A phenylalanine sits on a strand of the chicken Piwi-like protein 1 PAZ domain, beside two arginines and near a cluster of tyrosines. That patch is part of the target site for a 63-residue, three-helix minibinder.

Target sequence: TVLDFMYSLYEQVEERRFRDACAKELIGVIVLTKYNNRTYRVDDIDWDANPQCTFRRADGSEISYIDYYKRQYNQDISDLNQPVLISQYRRKRGNVTVGPVVLIPELCYLTG

Starting binder: SNAPSDDRLIGHMNYLAENYRELEREAPDEVDGMIMYFSHEARKQGGRLARAFDRFMAAIAAQ

Predicted complex (target, then binder):
């Protein structure tokens, strides 16, 4: 996973350089989401957000990213402190355009 | 981080609201990801964007 790669990088570099190293290795890279098999380009890492963040759904309810991925895709998130990835690139799906989106590193695979 | 301008984000929210039924039909798995992004940015930036996000959420709830 992208998270496994980030842990590997953490072991290879000094702590003060870790965030820059992640940006250098991940920004511009295409990742594959394990739960719906879609590809996204990583455009940013938000170190001030994690899976404990919540969002409001269309039905008015509030849900954490943790609970969302468990309920929608039966996917567990084990690292509650990982940062989130941002994909700002817009792409076509039929007659509509999708993006931008938030991504969870633990739920993404590196491609290439 | 490379946060987009308020006007750009509001444009993306307007697009989703205007095309909500078709997006739910064509890419339902990505609609939640887009709302998640808008919520993330609205909370982070507050102010005008947070108010726009509230209007956006009301618009899609009315669909």
């Amino acid at each position: 996973t992208v998270l496994d790669f980030m842990y590997s990088l953490y072991e290879q570099v000094e702590e003060r350089r870790f965030r820059d190293a992640c940006a250098k290795e991940l920004i511009g890279v295409i990742v594959l989401t394990k739960y719906n098999n879609r590809t996204y380009r990583v455009d940013d890492i938000d170190w001030d957000a994690n899976p404990q963040c919540t969002f409001r759904r269309a039905d008015g309810s509030e849900i954490s990213y943790i609970d969302y991925y468990k309920r929608q895709y039966n996917q567990d998130i084990s690292d509650l402190n990982q940062p989130v990835l941002i994909s700002q690139y817009r792409r076509k799906r039929g007659n509509v355009t999708v993006g931008p989106v938030v991504l969870i590193p633990e739920l993404c695979y590196l491609t290439g | 981080s490379n946060a987009p301008s308020d006007d750009r984000l509001i444009g993306h929210m307007n697009y989703l609201a205007e095309n909500y039924r078709e997006l739910e039909r064509e890419a339902p798995d990505e609609v939640d990801g887009m709302i998640m992004y808008f919520s993330h940015e609205a909370r982070k930036q507050g102010g005008r964007l947070a108010r726009a996000f509230d209007r956006f959420m009301a618009a899609i709830a009315a669909q």

Every structure and every effect on binding here comes from computation, with nothing measured. Each round makes edits to the template, the best binder so far. Residues belong to the binder unless identified as the target's.

## Round 1: H12Y/M34T/R43E

Problem: What does H12Y/M34T/R43E do, with one edit in helix 1 and two in helix 2?

Solution: The calculation favors it, and all three edits enter the template. M34 rests against target V98 and G99, whereas the smaller T34 hydrogen-bonds to the backbone of target G99 and P100. Y12 stays against target R90 and P100 without histidine's hydrogen bond, and E43 gives up a bond to the target T54 backbone. Threonine's pairing with exposed backbone is a plausible gain, though no edit is isolated.

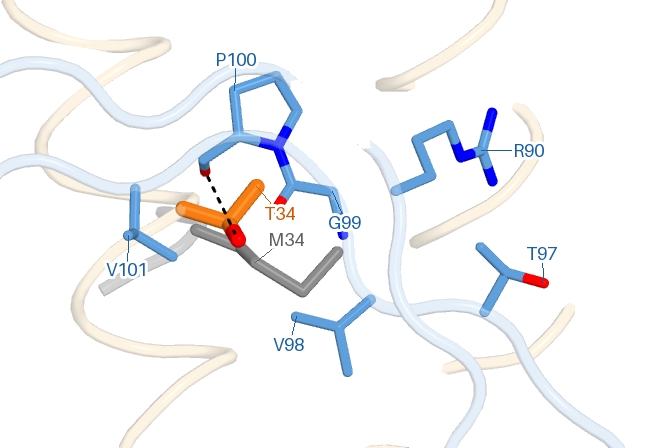
M34T near target G99 and P100, with the old side chain gray, the new one orange and target residues blue. Only one of the repeated predictions is pictured each time, with dashes for its possible hydrogen bonds; the text counts only contacts that most of the models share.

## Round 2: L23F/I60R

Problem: How do the larger side chains of L23F/I60R fare in helices 1 and 3?

Solution: They are disfavored, so the template stands. L23 touches target V96 and V98, but F23 reaches only the first. R60 meets target A58, as isoleucine does. The flat ring may fit the valines less well, or the added charge may be unwelcome near target R56 and R57.

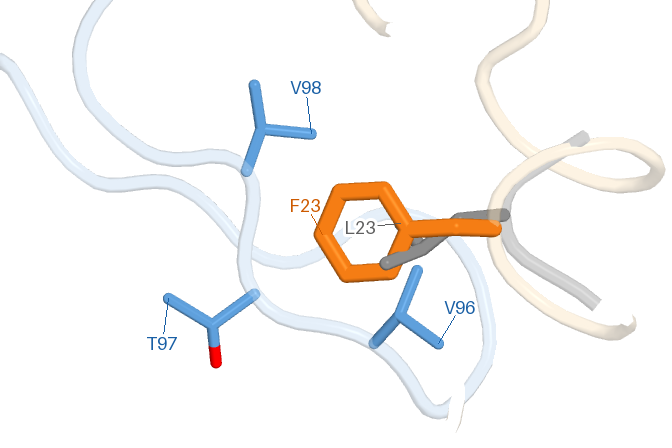
L23F beside target V96, T97 and V98.

## Round 3: Y12H/S39H/R51E

Problem: What follows from Y12H/S39H/R51E, one edit in each helix?

Solution: The calculation is indifferent, and the template is kept. H12 holds on to target P100 but leaves target R90. H39 retains serine's contact with target F55 and adds target R56, including a backbone hydrogen bond. Position 51 has no lasting contact either way. A loss at 12 and a gain at 39 may cancel.

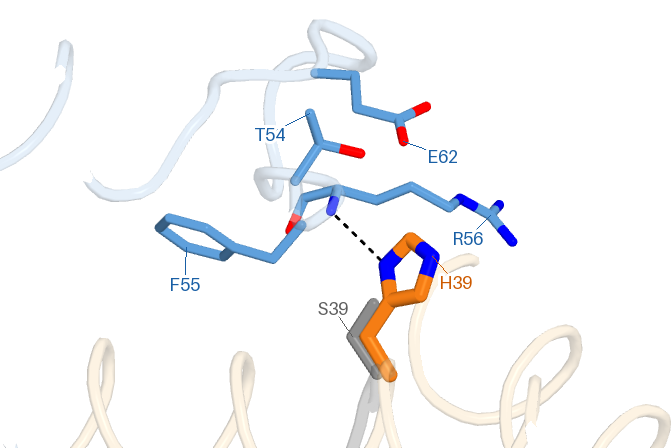
S39H next to target F55 and R56.

## Round 4: T34W/M57E

Problem: T34W/M57E puts a large ring in helix 2 and an acid in helix 3. What happens?

Solution: The pair is strongly disfavored and dropped. W34 lies along target T97, V98 and G99 without threonine's backbone hydrogen bonds, and Y15 loses target T97. E57 forms a salt bridge with target R56 but lacks methionine's contact with target R57. Tryptophan's bulk may disturb helix 1, costing more than a salt bridge returns.

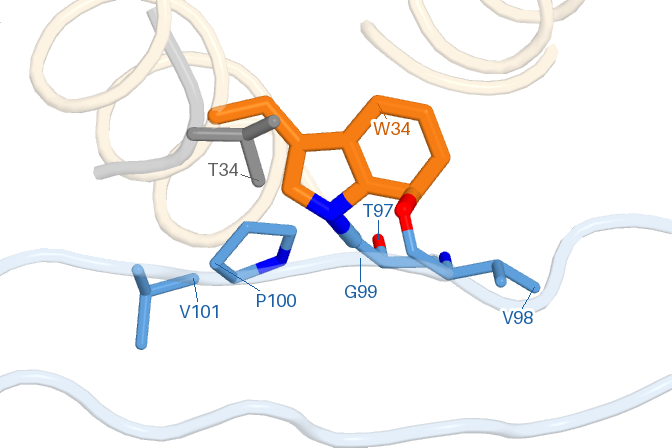
T34W along target residues T97 to V101.

## Round 5: E18R/S39T

Problem: Does E18R/S39T, a charge reversal in helix 1 plus an extra methyl in helix 2, matter?

Solution: It is favored by the calculation and becomes the template. Position 18 has no steady partner before or after, and T39 touches target F55 as serine does. Elsewhere, Y12 gains target G99 and D29 bonds to target Y73, while some helix 1 contacts disappear. The edited residues' own contacts do not explain the gain.

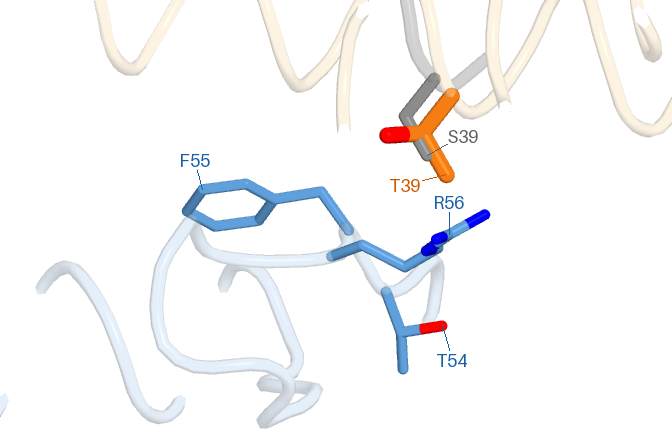
S39T beside target T54, F55 and R56.

## Round 6: N2L/T34V/M36V

Problem: How does N2L/T34V/M36V fare, placing branched hydrocarbons in the opening loop and helix 2?

Solution: The calculation strongly disfavors it. V34 resembles threonine in shape but has no hydroxyl, and the bonds to the target backbone vanish. V36 falls short of target Y68 and Y69, which the longer methionine reaches. L2 loses hydrogen bonds to target D43, D44 and Q88. Any of these losses could matter, and none of the edits is kept.

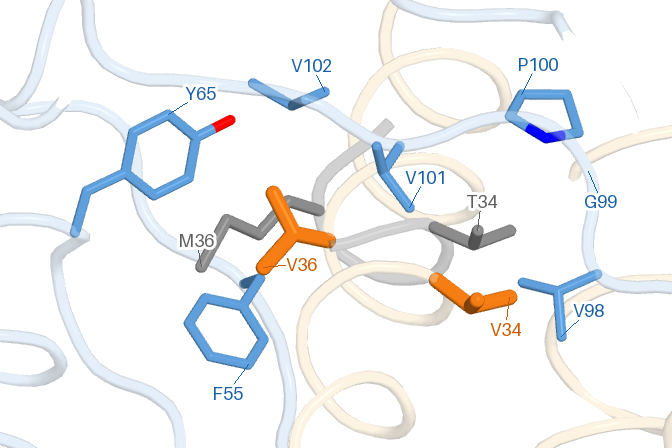
M36V and T34V among target F55, Y65 and V98 to V102.

## Round 7: Y12R/L16K

Problem: What comes of adding two positive charges to helix 1 with Y12R/L16K?

Solution: The result is heavily disfavored, leaving the template unchanged. Y12 lies against target G99 and P100, and L16 against target V98. Instead, R12 bonds to target Q88 and K16 to the target backbone, with R12 close to the positive target R90. Repulsion and lost nonpolar contact probably outweigh the new hydrogen bonds.

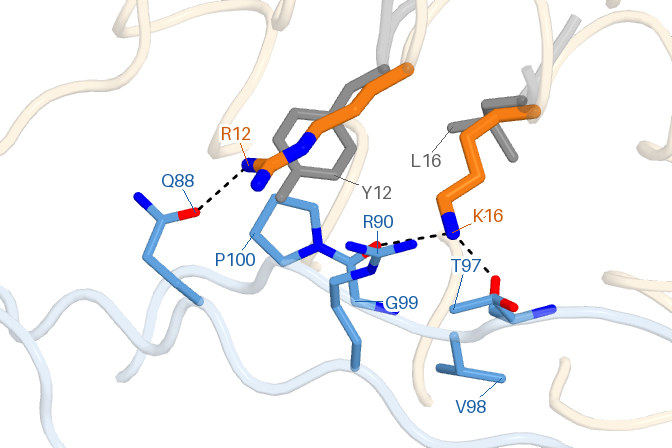
Y12R and L16K near target Q88, R90 and T97 to P100.

## Round 8: A27R/E43D

Problem: What does A27R/E43D change, in the loop after helix 1 and in helix 2?

Solution: It is neither favored nor disfavored, and is not adopted. Unlike alanine, R27 reaches the target V96 backbone, but it also approaches the like-charged target R90, and E30 loses its salt bridge to target R38. The shorter D43 avoids glutamate's closeness to target E62. These effects may balance.

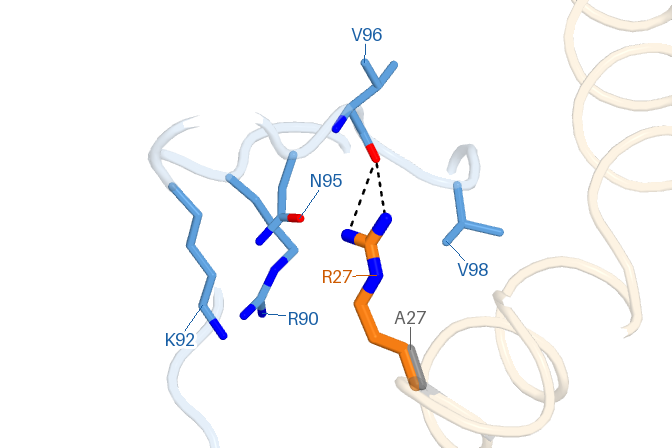
A27R near target R90, K92 and V96.

## Round 9: Y12R/M57Y

Problem: Y12R/M57Y removes a tyrosine from helix 1 and adds one to helix 3. How does that trade go?

Solution: The calculation disfavors it, and the template stays. R12 keeps target P100 but loses target G99. Y57 remains against target R56 and bonds to the backbone of target R57 and G60. Y12R has now appeared in two disfavored designs, which casts suspicion on it without isolating it.

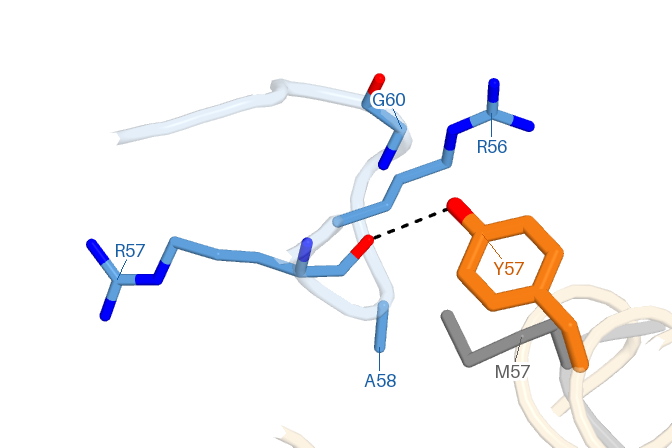
M57Y beside target R56, R57 and G60.

## Round 10: Y12L/A27D

Problem: What about Y12L/A27D, with leucine in helix 1 and an acid in the following loop?

Solution: This is strongly disfavored and set aside. L12 touches target Y89 in place of target G99 and P100. D27 gains salt bridges to target R38 and K92, yet G33 loses its backbone-to-backbone hydrogen bond with target V102. New charge pairs apparently cannot make up for a looser fit along that strand.

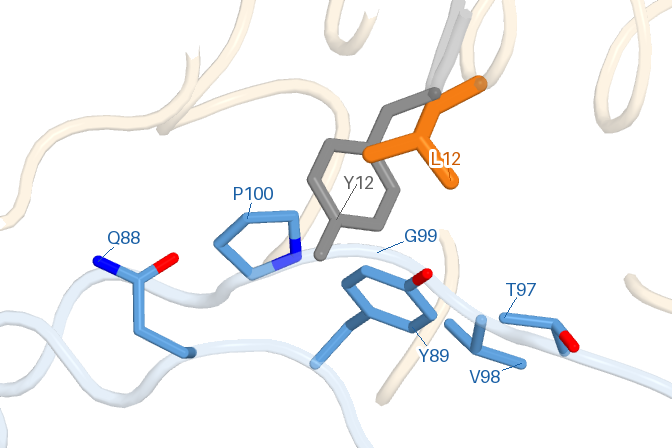
Y12L with target Y89, G99 and P100.

## Round 11: A27R/E30P/F53A

Problem: How is A27R/E30P/F53A received, spanning the loop, early helix 2 and helix 3?

Solution: It is disfavored by a wide margin and discarded. E30 makes a salt bridge with target R38 and a hydrogen bond with target Y40, while proline only grazes them. A53 scarcely reaches target R56, where phenylalanine rests, and R27 adds little. Since A27R is tolerated in round 8, the other two edits are likelier causes.

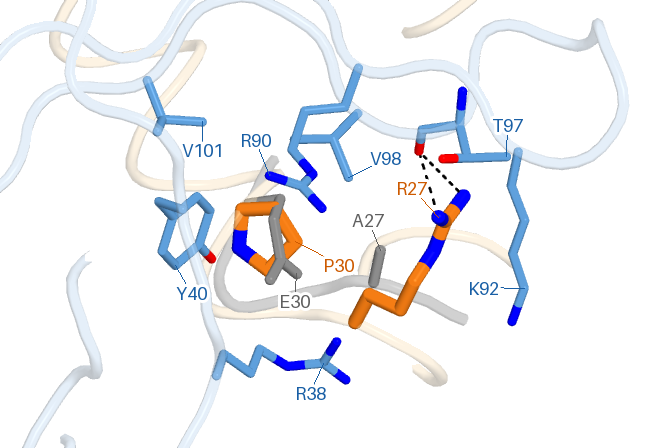
E30P and A27R near target R38, Y40 and V98.

## Round 12: S1D/Y15W

Problem: What is the effect of S1D/Y15W, an acidic first residue and a bigger ring in helix 1?

Solution: The calculation strongly disfavors it, so neither edit stays. Y15 touches target V96, whereas W15 spreads across target R90 and T97 to G99, and Y12 loses target G99. D1 drops serine's hydrogen bond to target D44, and N2 loses its own. Repulsion between acids or competition between the rings could be responsible.

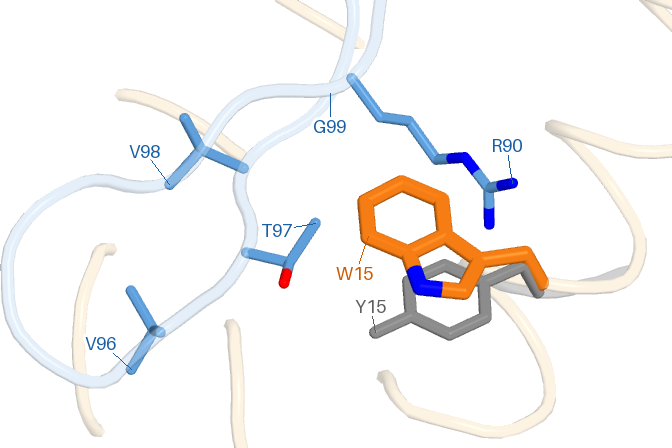
Y15W beside target R90 and V96 to G99.

## Round 13: Y12T/L16W

Problem: What if Y12T/L16W moves the aromatic bulk one turn along helix 1?

Solution: The move is disfavored, and the template holds. T12 bonds to target R90 but leaves target G99 and P100. W16 exchanges leucine's contact with target V98 for a hydrogen bond to the target G99 backbone. As in round 7, polar contacts seem a poor substitute for covering this strand.

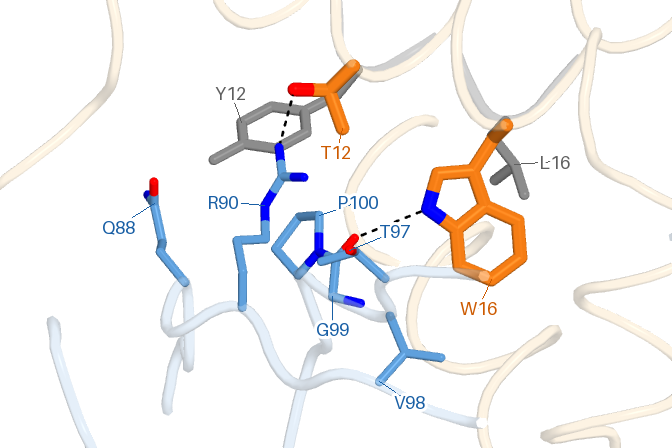
Y12T and L16W near target R90 and T97 to P100.

## Round 14: E24R/D32T

Problem: What happens when E24R/D32T replaces an acid in each of the first two helices?

Solution: The calculation favors the pair, and both join the template. D32 has a salt bridge to target R57 and a hydrogen bond to target Y68. T32 gives these up and nestles against target F55 and Y68, whose rings may prefer an uncharged neighbor. Position 24 makes no steady contact, though Y12 gains target T97 and V98, and Y15 bonds to target R91. Either edit could contribute.

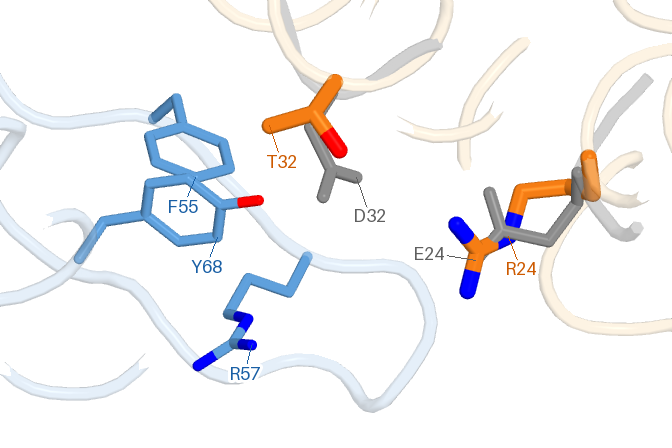
D32T and E24R, with target F55, R57 and Y68.

## Round 15: T32V/T34M/M57L

Problem: Where does T32V/T34M/M57L lead, with nonpolar replacements in helices 2 and 3?

Solution: It comes out about level, and the template is retained. V32 keeps target F55 and Y68, suggesting that a hydroxyl is optional there. M34 loses the bond to the target P100 backbone but adds contact with target V98 and V101, perhaps in compensation. L57 keeps target R56 and lets go of target R57.

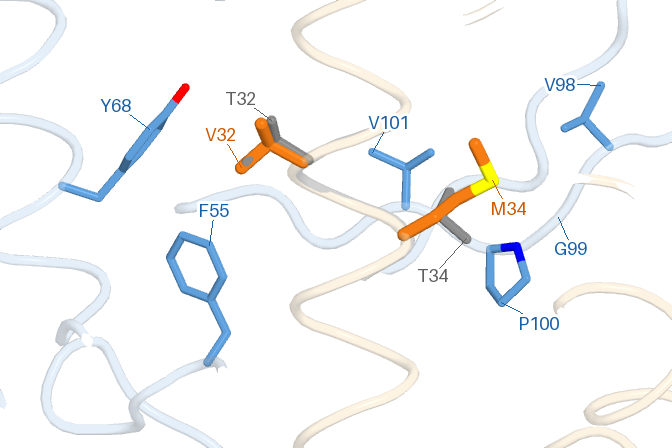
T34M and T32V among target F55, Y68 and V98 to V101.

## Round 16: Y12H/T34M/T39H

Problem: How does Y12H/T34M/T39H fare, restoring two starting residues and adding a histidine to helix 2?

Solution: It is strongly disfavored by the calculation and not carried forward. Y12 covers target T97 through P100, while H12 keeps only the proline and bonds to target R90. M34 touches just target G99, with no backbone bond. H39 preserves threonine's contacts and also leans on target R56. The damage appears to center on helix 1, where Y15 also shifts off target R91, V96 and V98.

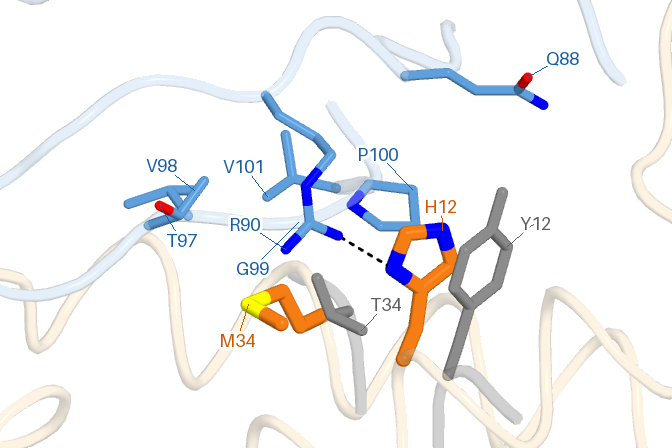
Y12H and T34M near target R90 and T97 to V101.

## Round 17: T34M/T39H

Problem: What does T34M/T39H do with Y12 left in place?

Solution: The calculation shows no clear preference, so the template stands. M34 trades its predecessor's backbone bond for target V98 and V101, and H39 sits against target F55 and R56. Only Y12H separates this design from round 16, so tyrosine matters greatly in this setting. The neutral result in round 3, where T34 is present, suggests that histidine's cost depends on its neighbors.

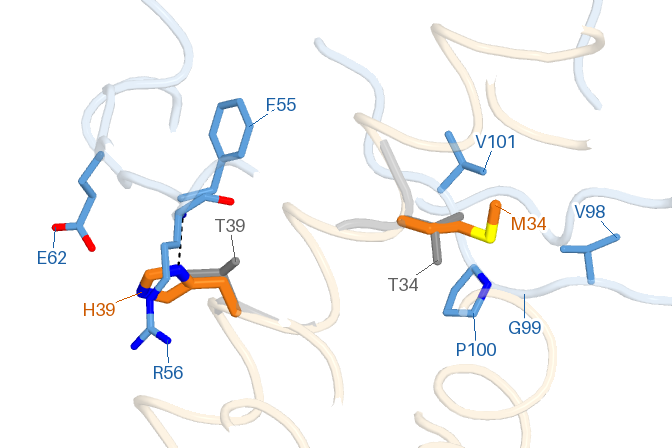
T34M and T39H with target F55, R56 and V98 to V101.

## The final design

The best design carries H12Y/E18R/E24R/D32T/M34T/S39T/R43E, from rounds 1, 5 and 14. The calculation strongly favors it over the start and predicts its interface with confidence.

Final sequence: SNAPSDDRLIGYMNYLARNYRELRREAPDEVTGTIMYFTHEAEKQGGRLARAFDRFMAAIAAQ

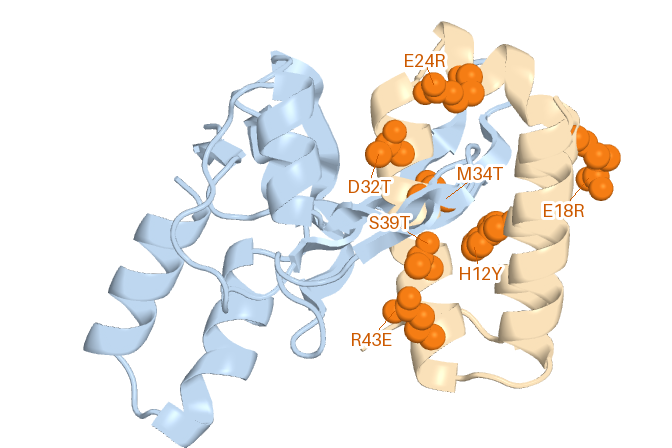
The whole final complex, with the target pale blue, the binder pale orange and side chains that differ from the start as orange spheres.

## What this target wants

Along the target strand from V96 to V102, the predictions favor close coverage and backbone hydrogen bonds. Tyrosine is the preferred residue at binder position 12, supported by Y15 and L23. Position 34 takes threonine for its hydrogen bonding, or flexible methionine when Y12 is present, and G33 pairs with the target V102 backbone.

Around target F55 and the nearby tyrosines, the favored pattern is a small uncharged side chain at 32, a long methionine at 36, and threonine or histidine at 39. E30 supplies an acid for target R38 and Y40, while F53, D54 and M57 gather around target R56. Y37 covers target I86, P100 and V102, though no edit tests it.

The predictions lean against arginine, leucine or threonine at 12, tryptophan at 15, 16 or 34, valine at 34 or 36, and removing the side-chain contacts at 30 and 53. These warnings all come from combined edits, so individual blame is uncertain. Across them, a new salt bridge or hydrogen bond seldom appears to repay a disturbed fit along the target strand.